Designing a helical minibinder against FlgN

The target is the flagellar protein FlgN from Spirochaetota, possibly a single domain of it. The binding site is largely helical. It takes in a patch around the target's Met30, Ile34, Trp39 and Met46, and a helical stretch from Asn115 to Leu136 that runs into a loop at Phe137.

Target sequence: MNMDLFHRFFQHVTSEIAALDYFVEQQRGMSGAIRQRTWPQLERAMQQANLAATMVAEAEAGRCRLWQDLLQELKLPANSDSTSVCAAVPSAYRSLVTGACRGLRGATSRAKLENEALRAFSGGMADNLAKVINELFPDKRGTIYGKTGSKRVAGQAPIVLDTAF

The starting binder has 83 residues in three helices and meets the target mainly through the first and third.

Starting sequence: SDAERAALERRLHEEMTAALAFLGMFVDDDLRPAYRRIQRMIRDLMRRLDRGGDDDDDELRRMAFEILREMRELARRIEAKNR

Predicted structure:
């Protein structure tokens, strides 16, 4: 068994998990900055989230290359799953493989959930934009002609959060 | 007043920039042209606001809502790709 290959694989998994958790931390910072209307803080958090996304992509690519090297070392098909690897490795490495896969699955799930929550929050940003546009450029046609209680102000259509993300 | 209008214009620019930057986190190569087009629309609107023509407010309003519409469409396309 090539111990160096396993060691490098687990290092890449650990780095990928750390990058994903850093991405989540920056997304939470973005949510806070939006609620507080602190736009320089929002810009900094977005820049760090973009950096974290790059780090995740690089760590994923490295992990995928090492995973293929591991499968070749174990003489397994290129599309083998972690169950096949666990059956092929010495029992001392089985818990490391399952732990790495579980850890990565957890970090990926946390990043997806936070991402979905932040997208749901973006519907509020669209509402705020519509309000600013209406305040800056009032709808003169609707205001001038609409003396009844049935008119609707342009840009005030209901926004369903799930529809916007 | 001129001061109140200038403050609203700055707020509009800041909020459009923030909203587009937020969407940009989810944009891949396939959606990047749409993202860049919205960026250009925002820059064009801001240049027109800086020139100061009061008689174009109906056109400026249409431009601003078109930007918002394009942002909503980009968000919809991002959501569709995640399925």

Nothing here is measured: every structure and every effect on binding is a prediction. Each variant is built on, and compared with, the best design so far, the incumbent.

1. Ala19Leu is predicted to help binding. In the binder's first helix, Ala19 only grazes the target's Met125 and Leu129, whereas leucine packs against target Ser122, Met125 and Ala126. A few contacts lapse elsewhere, but the larger nonpolar side chain probably fills space that alanine leaves empty. This variant becomes the incumbent.

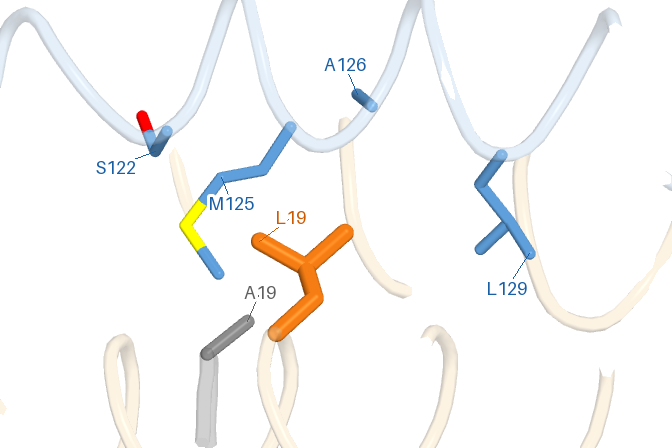
Ala19Leu, with the old side chain in gray, the new one in orange and target Ser122, Met125, Ala126 and Leu129 in blue. In every panel, a dashed line is a polar contact in that particular model; the text goes by what most predictions agree on, which may be fewer bonds.

2. The variant with Arg11Gln, Phe22Tyr, Ala64Gln and Glu79Lys is expected to bind far less tightly than the incumbent. It yields no reliable model of the complex, so only the old contacts can guide us. Binder Phe22 lies among target Met30, Ile34, Leu118 and Met125, and binder Ala64 rests on target Ile133. Polar groups may be costly in either place, though no single mutation can be blamed.

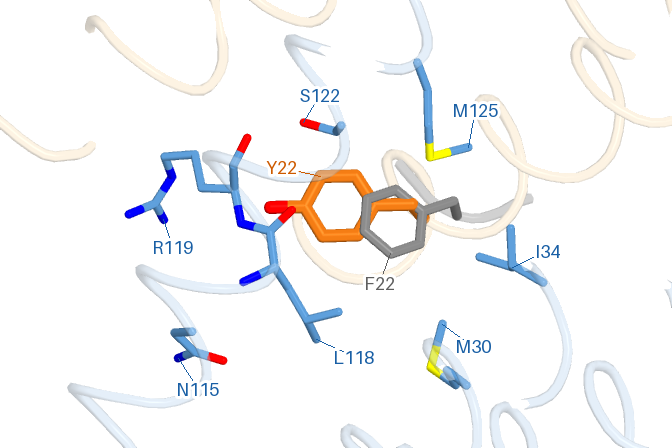
Phe22Tyr, shown with target Met30, Ile34, Leu118, Ser122 and Met125.

3. Ala18Met with Arg83Gln improves predicted affinity for the target. Binder residue 18 packs on target Trp39 before and after, while residue 83, at the binder's tip, makes no lasting contact in either form. Methionine may cover the indole ring better, but the contacts do not establish why the pair helps. Both mutations are carried forward.

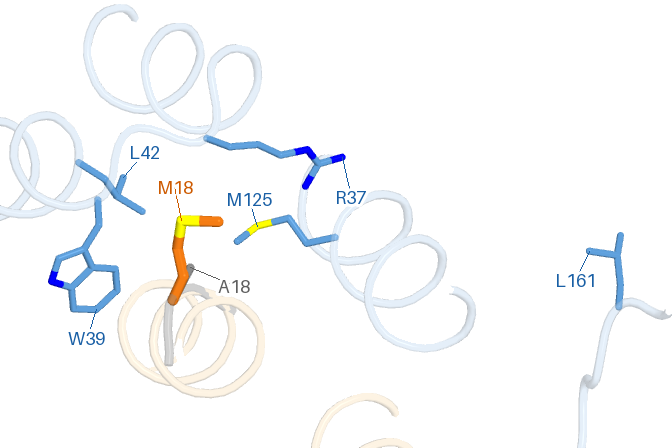
Ala18Met, shown with target Arg37, Trp39, Leu42 and Met125.

4. With Phe22His and Leu68Met, the modelled association deteriorates sharply. Histidine gains a hydrogen bond to the backbone of target Leu118 but loses the phenylalanine's contacts with target Met30 and Ile34. On the binder's third helix, Met68 keeps target Ala126, Leu129 and Ala130 but lets go of Ile133. The hydrogen bond seems poor compensation for the lost hydrophobic packing, and the incumbent stays.

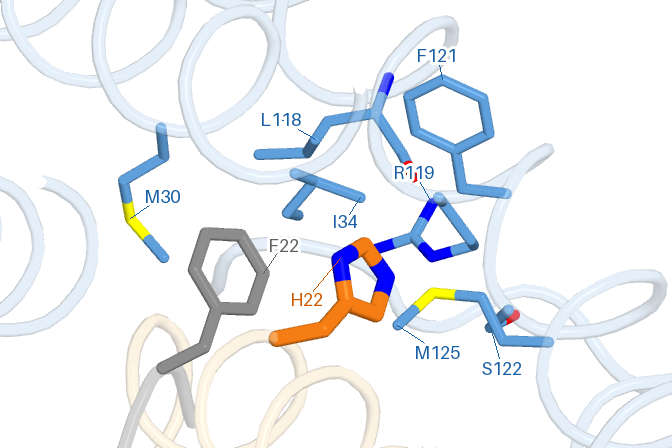
Phe22His, shown with target Met30, Ile34, Leu118, Arg119 and Met125.

5. Met18Phe together with Leu19Phe looks, in the prediction, to hurt binding. Binder Phe18 adds target Ile34 and Met125 to its Trp39 contact, and Phe19 touches the same residues as leucine. However, binder Phe26 and Asn82 both leave target Arg119, and the hydrogen bond from binder Glu15 to target Asn128 disappears. Two adjacent rigid rings may shift how the binder sits. Neither is kept.

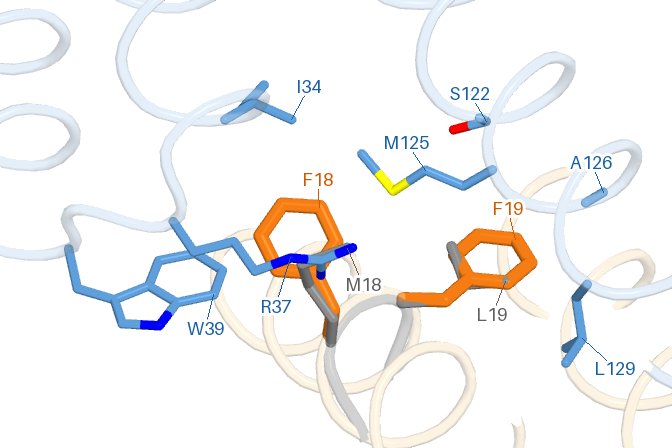
Met18Phe and Leu19Phe near target Ile34, Trp39, Ser122 and Met125, with the old binder laid onto the new pose.

6. The Arg72Lys and Glu79Asp variant is predicted to bind about as tightly as the incumbent, which remains in place. Binder Lys72 still packs on target Ala126 but loses arginine's salt bridge to target Asp127. Binder Asp79 packs less against target Arg119 than glutamate does, yet preserves the charge pair. The bridge to Asp127 therefore appears dispensable.

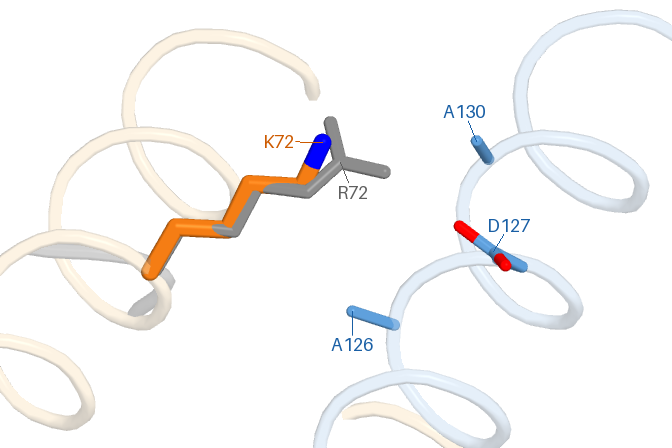
Arg72Lys, shown with target Ala126, Asp127 and Ala130.

7. Combining Glu9Asp, Leu12Ala, Met18Asp and Glu79Asp weakens computed affinity. Shortened binder residues 9 and 12 largely withdraw from target Leu136, and residue 12 also from Val132. Binder Asp18 trades packing on target Trp39 for a salt bridge with target Arg37, while Asp79 keeps its bridge. The lost nonpolar coverage probably outweighs the new charge pair, and the variant is dropped.

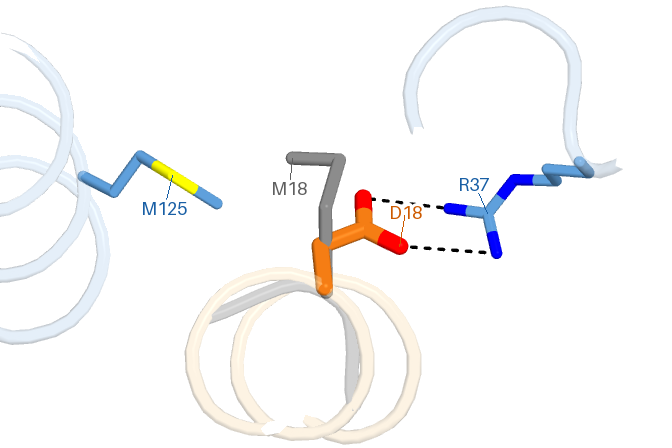
Met18Asp near target Arg37 and Met125, with the old binder laid onto the new pose.

8. With Met25Glu, Leu60Val, Arg61Tyr and Leu68Ala, the predicted association is much poorer, and no dependable pose emerges. In the incumbent, Met25 covers target Met30 and Met46, Leu60 meets target Phe137, and Leu68 spans target Ala126 to Ile133. Binder Arg61 hydrogen-bonds to target Asn134 and the Phe137 backbone, and pairs with Asp139 and Asp162. Disturbing all of these together plausibly removes too much support.

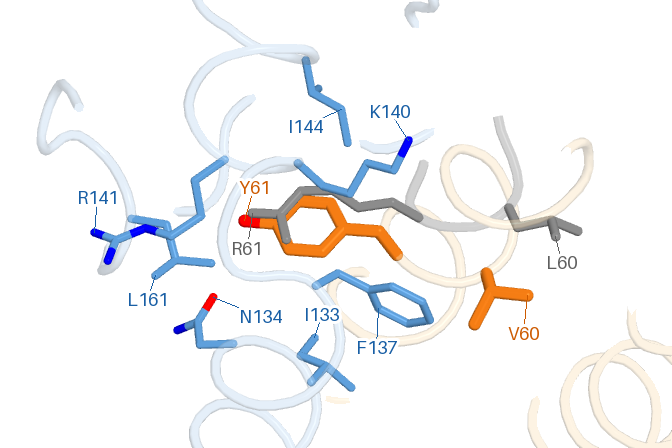
Arg61Tyr and Leu60Val, shown with target Ile133, Asn134 and Phe137.

9. Leu12Ile, Thr17Val, Phe22Ala and Phe26Val are together predicted to hurt binding. Binder Ile12 adds target Ile133, and Val17 adds target Leu42. Against that, Ala22 retains only Met125 of the ring's packing partners, despite a new backbone hydrogen bond to target Arg119. Binder Val26 moves from target Leu118 and Arg119 to target Phe23. Losing both aromatic rings is the likeliest cost, and the incumbent stands.

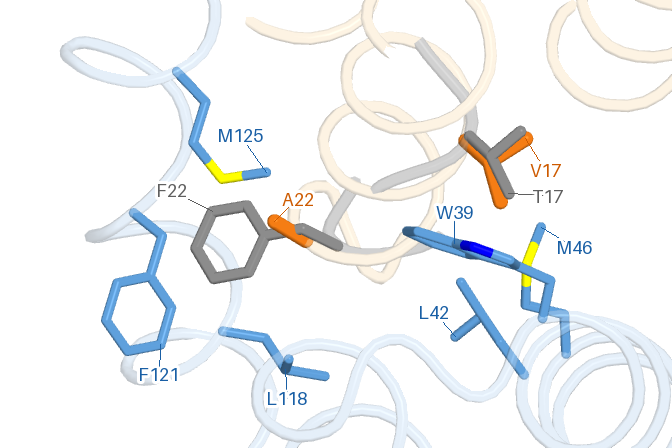
Phe22Ala and Thr17Val near target Trp39, Leu42, Leu118 and Met125, with the old binder laid onto the new pose.

10. The variant carrying Asp57Glu, Phe65Met, Glu70Leu and Glu79Asp is expected to bind more tightly than the incumbent. All four lie on the binder's third helix. Glu57 stays on target Phe137, Met65 keeps target Ile133 but gives up Ala130, Leu70 has no stable target contact, and Asp79 holds target Arg119. Elsewhere, binder Ala64 gains target Phe137 and binder Phe26 gains target Asn115. The helices may seat better, but the contacts single out no cause. This is the new incumbent.

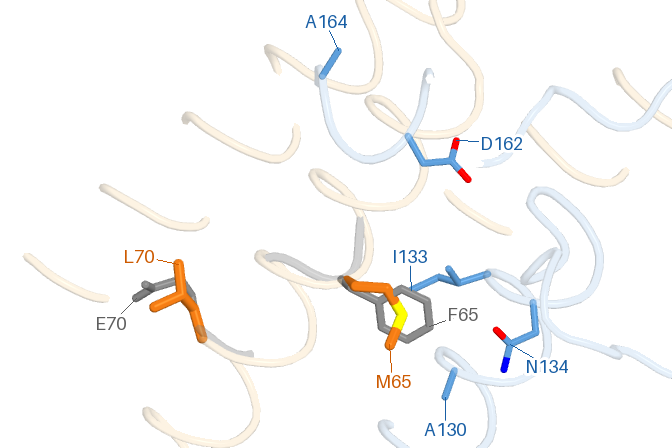
Phe65Met and Glu70Leu, shown with target Ala130, Ile133 and Asn134.

11. Leu8Arg with Met71Trp lowers predicted affinity. Binder Leu8 packs on target Glu135 and Leu136, which arginine hardly reaches. Binder Met71 only brushes target Leu129, while tryptophan packs on target Ser122 and Ala126, the very contacts that binder Leu19 now loses. The indole may simply displace a useful neighbor. Both mutations are set aside.

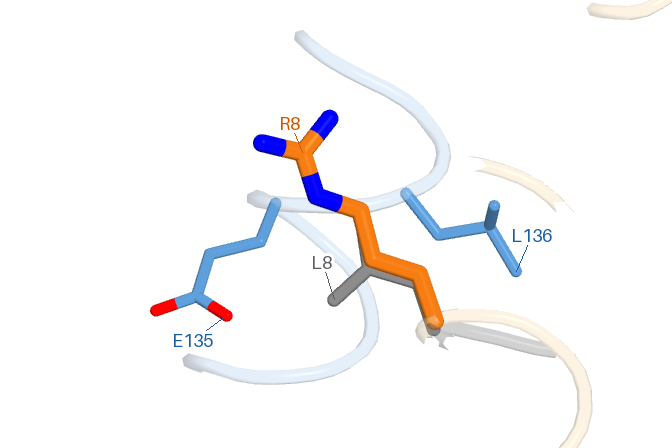
Leu8Arg near target Glu135 and Leu136, with the old binder laid onto the new pose.

12. With Glu14Arg, Met25Glu, Glu57Gln and Arg62Gln, the computed association deteriorates. Binder residues 14 and 62 have little contact before or after, and Gln57 loosens from target Phe137. Binder Glu25 keeps target Met46 but loses Met30 and Asn50. A carboxylate is probably ill suited to this methionine-rich patch, although it is not tested alone. The incumbent is retained.

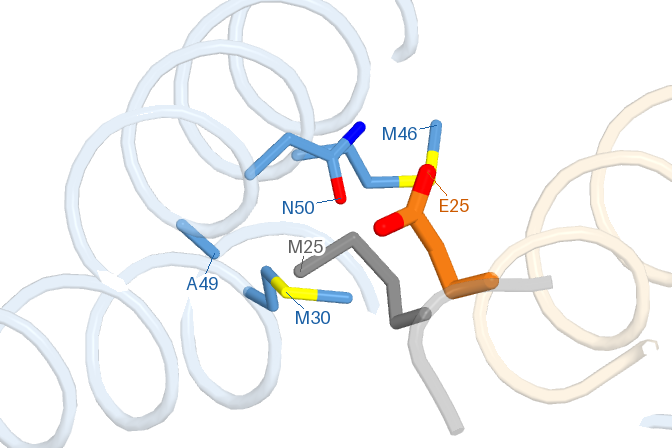
Met25Glu, shown with target Met30, Met46, Ala49 and Asn50.

13. Leu12Met plus Ala64Ile seems, by prediction, to matter little for binding. Binder Met12 exchanges target Val132 for Ile133 while keeping Leu136, and Ile64 meets target Ile133 and Phe137 just as alanine does. Binder Arg61 loses its hydrogen bonds, while new packing appears along the first helix. Gains and losses may cancel, and the incumbent is unchanged.

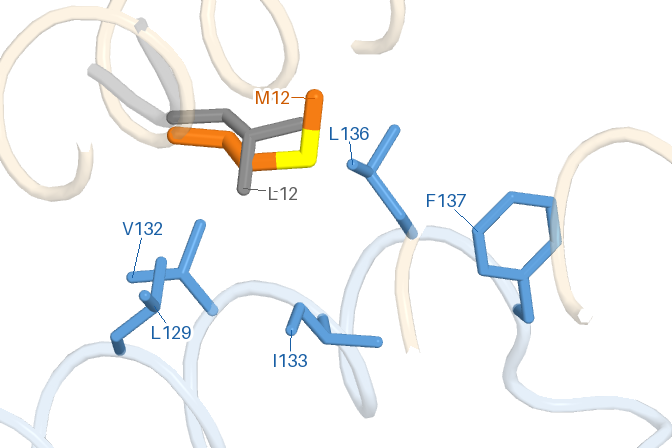
Leu12Met, shown with target Val132, Ile133 and Leu136.

14. The variant with Arg5Ile, Phe22His, Arg61Asn and Leu68Met is predicted to bind less tightly than the incumbent. Binder His22 hydrogen-bonds to target Ser122 and the Leu118 backbone but again abandons Met30 and Ile34. Binder Asn61 still touches target Phe137, without arginine's hydrogen bonds or its bridge to Asp139. Binder Ile5 slips from target Leu136, and Met68 from target Ala126. The cost may be shared, and none is kept.

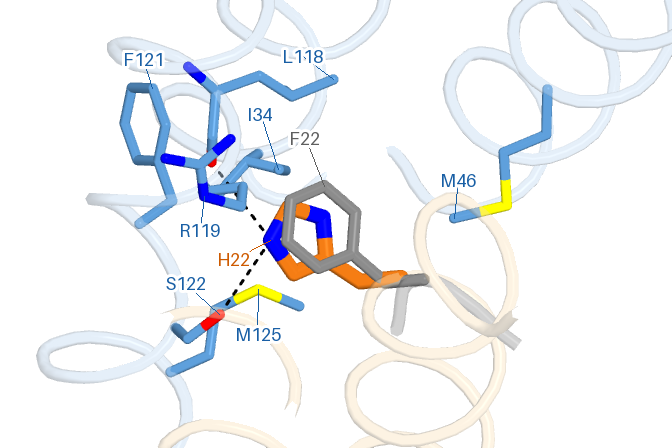
Phe22His, shown with target Ile34, Leu118, Ser122 and Met125.

15. Glu4Ala with Phe22Val weakens modelled affinity, so the incumbent stays. Binder residue 4 has no persistent target contact either way. Binder Val22 keeps target Leu118 and Met125 but falls short of Met30, Ile34 and Ser122. Residue 22 is thus the likelier cause, suggesting that this pocket needs reach as well as hydrophobicity.

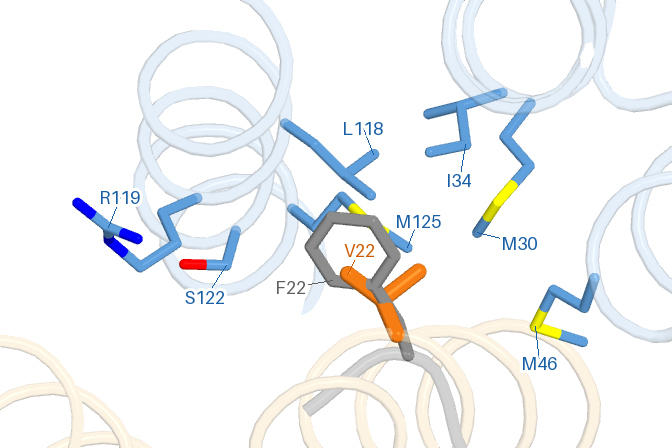
Phe22Val, shown with target Met30, Ile34, Leu118, Ser122 and Met125.

The best design is variant 10, which carries Ala18Met, Ala19Leu, Asp57Glu, Phe65Met, Glu70Leu, Glu79Asp and Arg83Gln. It has a confidently modelled interface and is predicted to bind far better than the start.

Final sequence: SDAERAALERRLHEEMTMLLAFLGMFVDDDLRPAYRRIQRMIRDLMRRLDRGGDDDEDELRRMAMEILRLMRELARRIDAKNQ

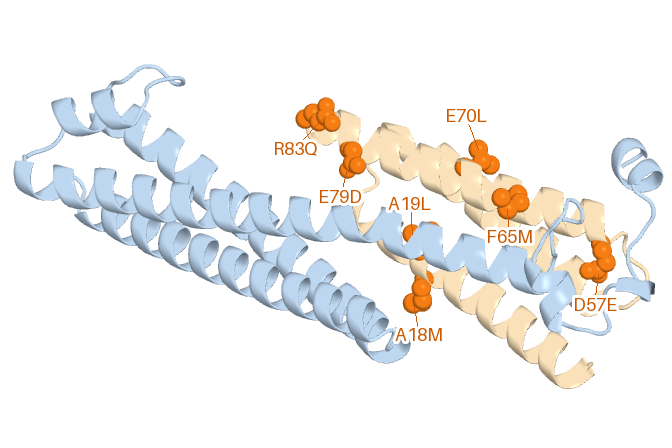
The final complex, with the target in pale blue, the binder in pale orange and the side chains that differ from the start as orange spheres.

For this target, the predictions favor a well-fitted hydrophobic face on the binder's first helix. That means phenylalanine at 22 reaching from target Met30 and Ile34 to Leu118 and Met125, leucine at 19 against target Ser122 and Ala126, and methionine at 18 on target Trp39. Binder Met25 and Phe26 flank this core, while Leu8 and a sizeable nonpolar residue at 12 cover target Leu136. On the third helix, the favored design puts nonpolar residues at 60, 64, 65 and 68 along target Leu129, Ile133 and Phe137, with binder Arg61 facing target Asp139 and an acid at 79 facing target Arg119.

The predictions disfavor smaller or more polar residues at binder position 22, charges at 8, 18 or 25, paired phenylalanines at 18 and 19, and tryptophan at 71. These cautions are inferences from combined mutations, since only Ala19Leu is tested alone. Throughout, trading nonpolar packing for a hydrogen bond or salt bridge accompanies weaker predicted binding.